# Designing a minibinder for SinR

The target is the HTH-type transcriptional regulator SinR from Eubacteriales.

Target sequence: MGNYTRYYNIIGENIAYYRKKKHLTQEGLALKANISRVHISHIEAKNVHKAPSLDILFRLCDILDIEPYQLFKEREDM

Starting binder: SELFRRIVELLVRIAQGRREALRELFEALAELREKYPEEVLEALDRAMIKIFVILAEMKEKGEEVTEEEIEEYVRMLEEAKEEAKRELAAQ

Predicted complex (target, then binder):
Amino acid sequence: MGNYTRYYNIIGENIAYYRKKKHLTQEGLALKANISRVHISHIEAKNVHKAPSLDILFRLCDILDIEPYQLFKEREDM
Amino acid sequence: SELFRRIVELLVRIAQGRREALRELFEALAELREKYPEEVLEALDRAMIKIFVILAEMKEKGEEVTEEEIEEYVRMLEEAKEEAKRELAAQ
Repeated sequence: MGNYTRYYNIIGENIAYYRKKKHLTQEGLALKANISRVHISHIEAKNVHKAPSLDILFRLCDILDIEPYQLFKEREDM
Repeated sequence: SELFRRIVELLVRIAQGRREALRELFEALAELREKYPEEVLEALDRAMIKIFVILAEMKEKGEEVTEEEIEEYVRMLEEAKEEAKRELAAQ
């Protein structure tokens, strides 16, 4: 049960990391994904209790040019 | 269900880096959204994320996914659906 929050935090931190590597703001990413900036902010936030939709997460991977498994990978600098 | 099995098989391919499966997954997820109310879809999203975490860890370790594991993941989706339906009916 608590594992869901941990993975949501990992996903959000990875999205922020790869977004910044692409020099995109949250608004820039949101525009490319055709969702709101607030939605991106919620996905990237810590301690989120609601699961992000998997299709949105994988669409973000396409935009960020990463493999989906990379979103779930714990990085050393976390 | 056959849709759940298709989704699990696509998740396996995607976890292994087969990005061409993404379009097929998006189509399967669209079918899923047509079949179930939001409460069930939220439970299925939680289950699919859990399944994908397991698959991503297996890929990192170089482990292969067996047919029995695929069947177990399909059962996880069926259980998530049935539990969500019971909770919805209790409202």

All structures and binding outcomes here are computed predictions, and none has been measured.

## Helix 3 and the target's Y69

The binder's A56 only grazes the target's Y69. Which is predicted to bind more tightly, the A56→R variant or the template, meaning the best design so far? The template. R56 settles against Y69, but the binder's K59 loses that ring and its L11 loses the target's F58. Arginine may merely displace a neighbor.

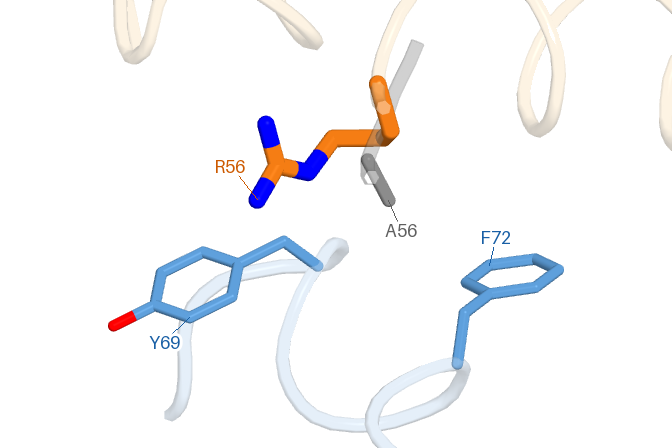
A56→R beside the target's Y69 and F72, with the old side chain gray, the new one orange and target residues blue. Only one of the repeated predictions is pictured each time, with dashes for its possible hydrogen bonds; the text counts only contacts that most of the models share.

The binder's R33 hydrogen-bonds to the target's S53 and forms a salt bridge with D55, while its E60 brushes the target's K73. Is the predicted effect of R33→Q with E60→M positive, negative or null? Negative. M60 rests on Y69 and K73, but Q33 holds nothing steadily. The missing charge is a plausible cause, though the mutations are not separated.

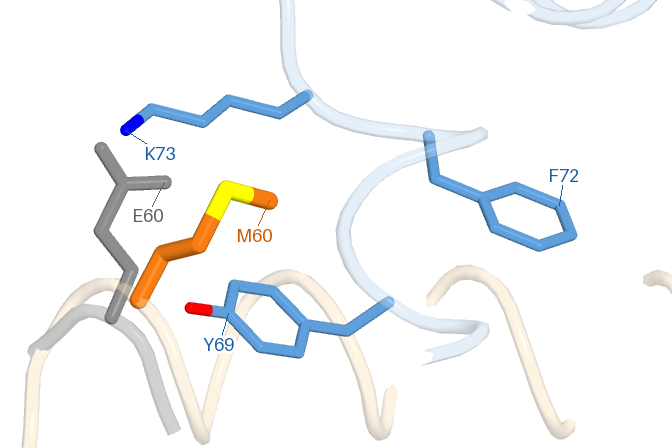
E60→M with the target's Y69, F72 and K73.

The binder's K50 lies against the target's Y4, and A56 just reaches Y69. With K50→R and A56→F, is predicted binding up, down or flat? Flat, so the template stays. R50 adds a hydrogen bond to Y4, and F56 meets the target's Y7, Y69, F72 and K73. Losses elsewhere, at the target's F58 and D55, may cancel these gains.

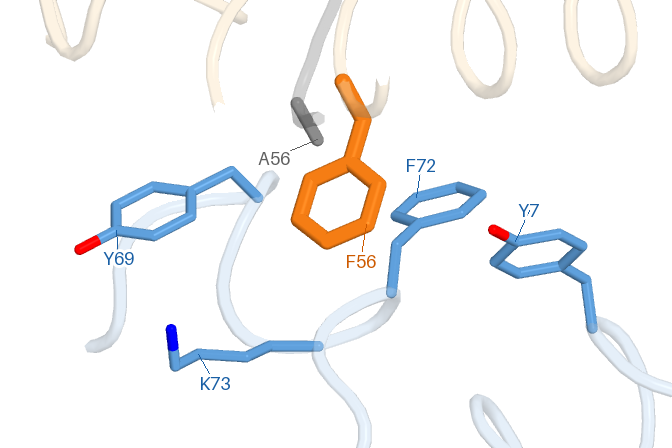
A56→F among the target's Y7, Y69, F72 and K73.

The binder's A15, in helix 1, skims the target's Y69, and its K59 leans on that ring. Does A15→T with K59→L retain less predicted affinity than the template? Yes, less. Neither new residue keeps a stable contact, and the binder's R19 loses its salt bridge to the target's D65. Either mutation could be responsible.

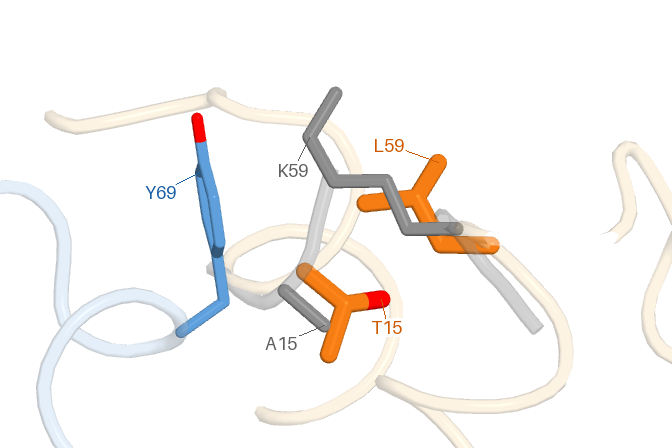
K59→L and A15→T near the target's Y69.

## Helix 2 and the surface around F58

The binder's L22 sits on the target's F58. Is L22→K predicted to bind tighter, looser or the same? Much looser. K22 pairs with the target's D62, while the binder's R19 loses its salt bridges to both D62 and D65. Lysine seems to trade away hydrophobic contact only to compete for an acid that already has a partner.

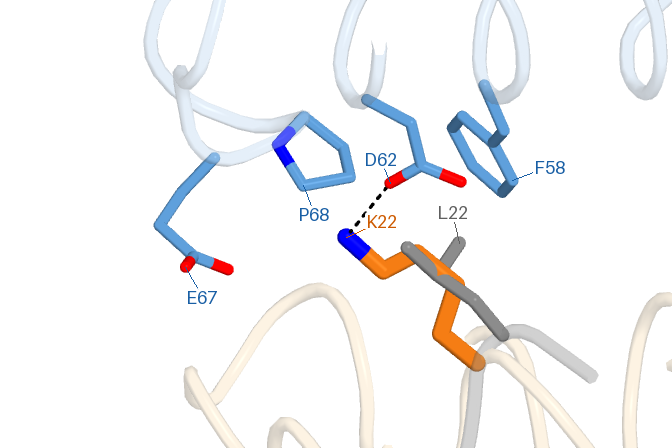
L22→K with the target's F58, D62, E67 and P68.

The binder's L25 also touches the target's F58, and its F26 spans D55, F58 and R59. Does L25→F with F26→L leave predicted binding unchanged? No, it falls sharply. The variant has no reliable placement on the target, so its contacts cannot be read. Losing the broad ring at 26 is one possible cause.

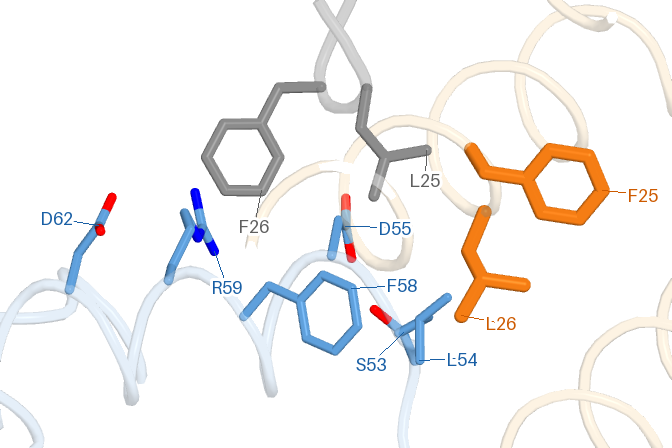
F26→L and L25→F overlaid on the earlier design's pose, with the target's L54, D55, F58 and R59.

The binder's R19 forms salt bridges with the target's D62 and D65 and touches E67, while its R33 holds S53 and D55. Which is expected to bind more tightly, the template or R19→L with R33→Q? The template, by far. The variant's position on the target is uncertain. Removing both positive charges probably leaves this acidic surface without partners.

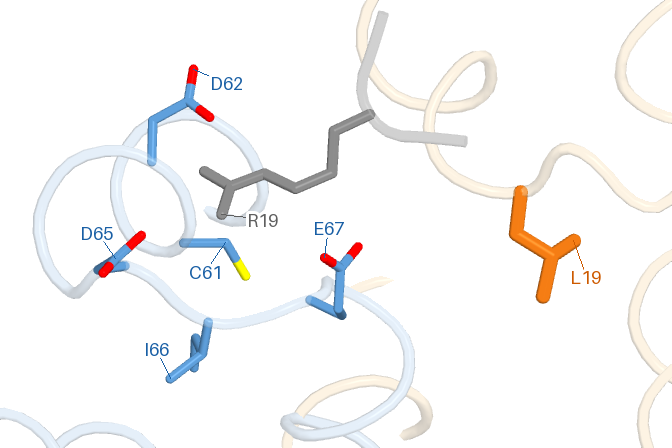
R19→L overlaid on the earlier design's pose, with the target's D62, D65 and E67.

This step returns to the binder's L22, which rests on the target's F58. Is the predicted effect of L22→Y positive, negative or null? About null, and leucine stays. Y22 lies against the target's D62 and P68 instead, and unlike lysine it spares R19's salt bridges. Elsewhere the binder gains side-chain contacts with the target's L54 but loses a hydrogen bond to its backbone and contacts with Y69, perhaps an even exchange.

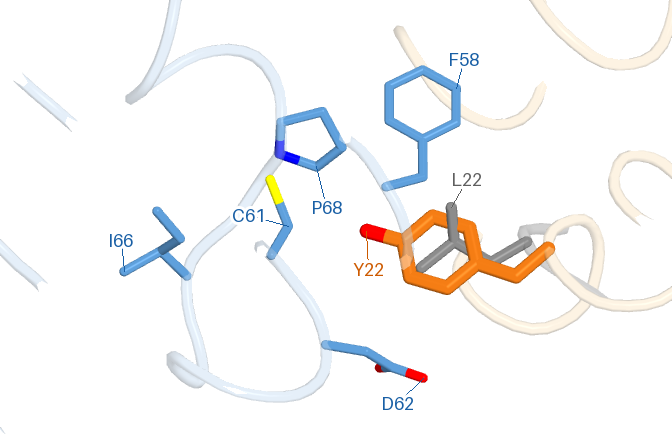
L22→Y with the target's F58, D62 and P68.

## The packing of helices 2 and 3

The binder's L29 touches the target's D55, and its I49 nestles against Y8 and P52. With L29→Q and I49→N, is predicted binding up, down or flat? Far down. Q29 still touches D55, but N49 shifts to L54, and the binder's F52 loses the target's Y69. Amides are costly to bury without hydrogen-bond partners, which may apply at either position.

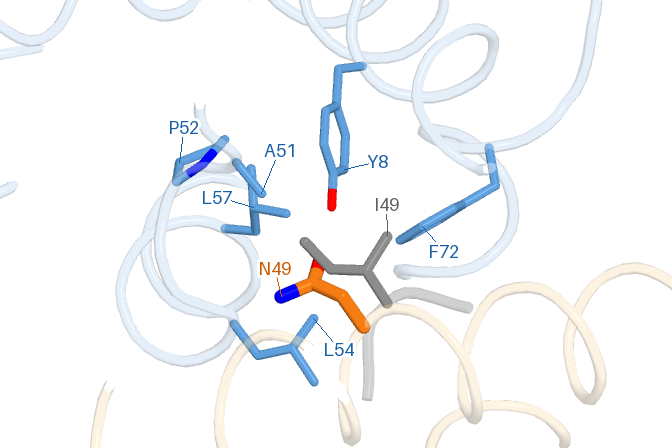
I49→N with the target's Y8, P52 and L54.

The binder's V53 contacts the target's Y7 and F72. Does V53→I retain less predicted affinity? No, about the same, and valine stays. I53 also reaches the target's Y4, but the binder's I49 comes away from Y8 and P52. The extra carbon appears to redistribute the packing without improving it.

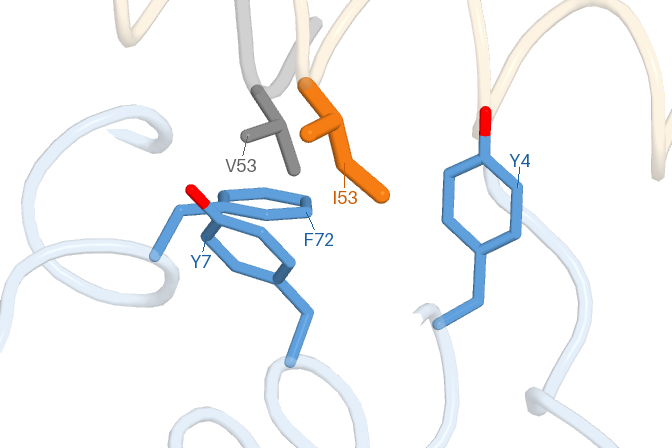
V53→I with the target's Y4, Y7 and F72.

Consider again the binder's L22 on the target's F58. Is L22→F predicted to be tighter, looser or the same? Looser. F22 touches F58, D62 and P68, but the binder's D45 loses its hydrogen bond to the target's L54 backbone, and its F52 and K59 leave Y69. Tyrosine causes the same losses without the penalty, so the contacts do not explain the difference.

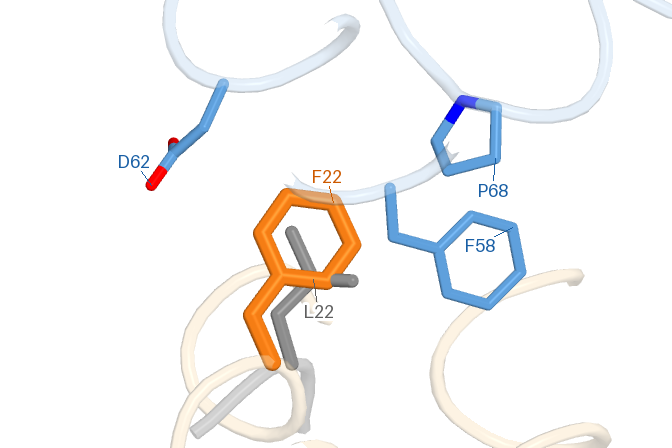
L22→F with the target's F58, D62 and P68.

In the template, L22 meets the target's F58, and R33 engages the target's S53 and D55. Does L22→Y with R33→K leave predicted binding unchanged? Yes, roughly, and neither mutation is kept. Y22 touches F58, D62 and P68. K33 keeps the salt bridge but not the hydrogen bond to S53, suggesting that charge is what matters most there.

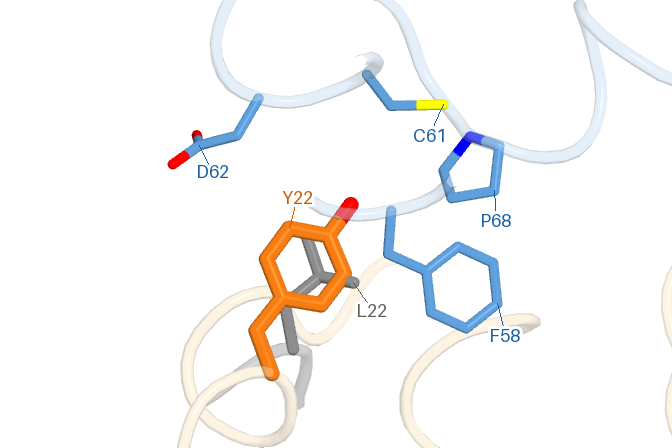
L22→Y with the target's F58, C61, D62 and P68.

The binder's F26 covers the target's D55, F58 and R59, and its R33 pairs with D55 and bonds to S53. Which is predicted to bind more tightly, F26→T with R33→I or the template? The template, by a wide margin. No dependable bound arrangement emerges. The likely problem is losing a large ring and a charge that both meet D55, though their shares are unknown.

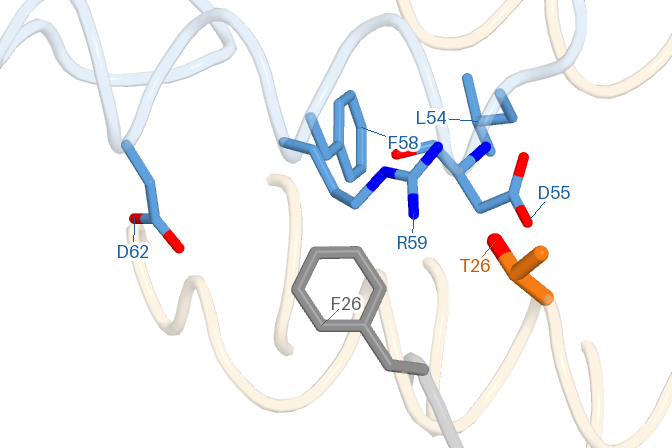
F26→T overlaid on the earlier design's pose, with the target's D55, F58 and R59.

## The target's P52 to F58 stretch and the rim

The binder's D45 touches the target's S53 and hydrogen-bonds to the backbone of L54. Is the predicted effect of D45→N positive, negative or null? Positive, and this variant becomes the template. N45 keeps those contacts and adds a hydrogen bond to the backbone of the target's P52. Asparagine can donate as well as accept hydrogen bonds, which probably suits this stretch better than aspartate's negative charge.

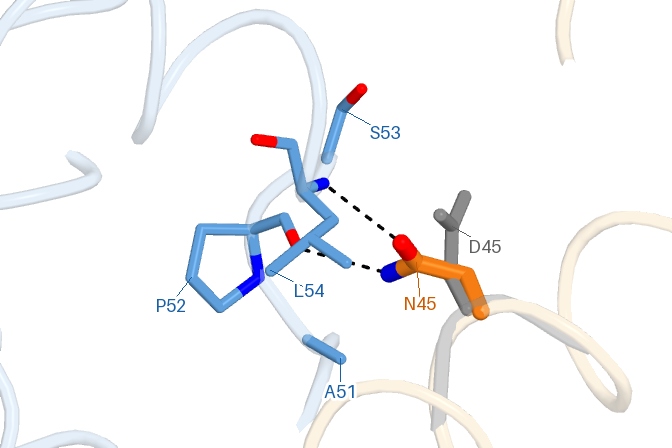
D45→N with the target's A51, P52, S53 and L54.

The binder's K59 rests against the target's Y69. With K59→W, is predicted binding up, down or flat? Flat, so lysine stays. W59 finds no lasting contact, which suggests that this position adds little. It also hints that losing K59's contact does not alone explain the drop with A15→T and K59→L.

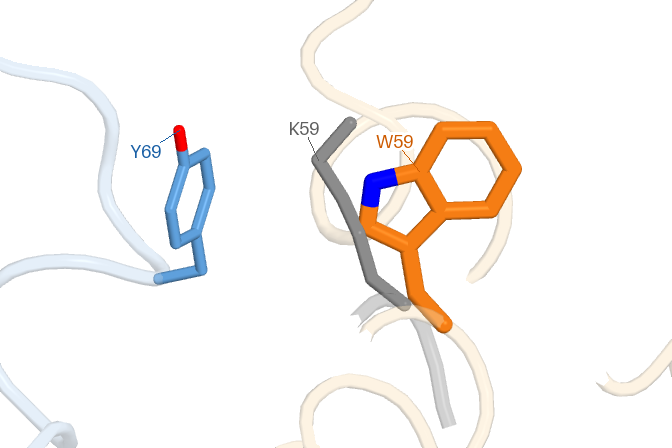
K59→W near the target's Y69.

The binder's L25 touches the target's F58, and its L29 touches D55. Does L25→F with L29→F retain less predicted affinity than the template? No, it holds more, and both mutations join N45 in the new template. F25 spreads over the target's L54, D55 and F58, while F29 stays on D55. The rings probably fill this surface more fully, though neither can be credited alone. Since F25 is accommodated here, F26→L becomes the likelier cause of the earlier loss.

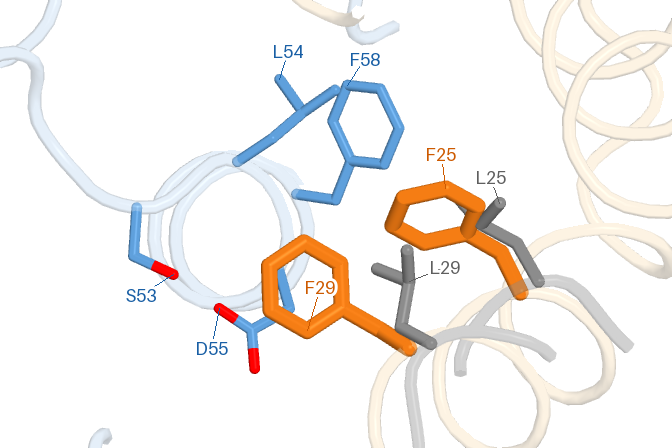
L25→F and L29→F with the target's S53, L54, D55 and F58.

The binder's L11, in helix 1, contacts the target's F58. Is L11→W predicted to be tighter, looser or the same? Much looser. W11 reaches L54 as well as F58, but the binder loses hydrogen bonds to the target's S53 and Y7, and its F26 leaves the target's R59. The bulky indole may wedge the surfaces out of alignment.

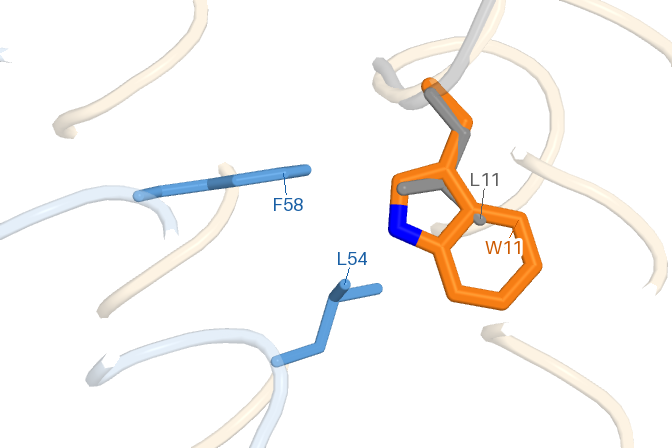
L11→W with the target's L54 and F58.

The binder's I14 lies on the target's F58 and P68, and its E42 forms a salt bridge with the target's K50. Does I14→L with E42→Q leave predicted binding unchanged? Yes, essentially, so the template stands. L14 keeps the same partners and Q42 disengages, while the binder's R19 gains a salt bridge to the target's E67. The bridge to K50 may be dispensable, or its loss offset.

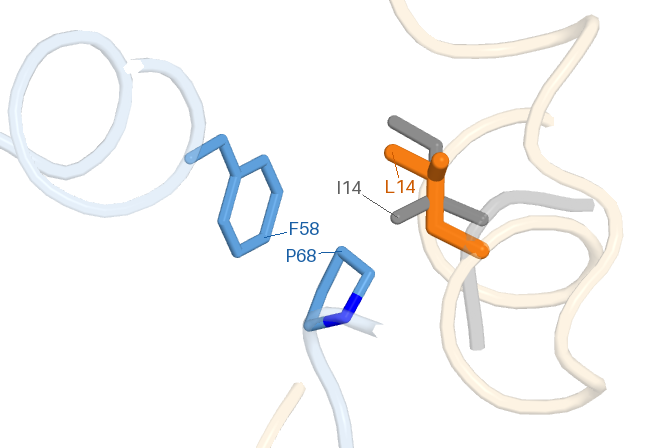
I14→L with the target's F58 and P68.

## The whole interface

The best design carries D45→N, L25→F and L29→F. It is predicted to bind far better than the starting binder, with a confidently modelled interface.

Final binder: SELFRRIVELLVRIAQGRREALREFFEAFAELREKYPEEVLEALNRAMIKIFVILAEMKEKGEEVTEEEIEEYVRMLEEAKEEAKRELAAQ

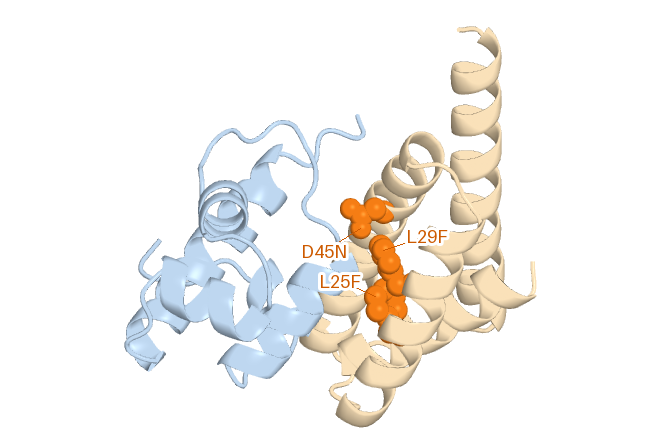
The final complex, with the target pale blue, the binder pale orange and side chains that differ from the start as orange spheres.

The predictions favor a hydrophobic ring around the target's F58, formed by the binder's L11, I14, L22, F25, F26 and F52, with F29 alongside on D55. Aromatic side chains suit 25, 26 and 29, while leucine suits 11 and 22. Helix 3 presents the nonpolar I49, F52 and V53 to the target's Y7, Y8, Y69 and F72.

Around this core, the predictions favor positive charges at binder position 19, facing the target's D62 and D65, and at 33, facing D55. Asparagine at 45 suits the backbone of the target's P52 and L54.

They disfavor tryptophan at 11, lysine or phenylalanine at 22 and arginine at 56. Paired mutations also argue against shrinking F26, neutralizing R19 or R33, and putting amides at 29 and 49. Extra contacts alone do not raise predicted affinity, especially when they displace existing ones.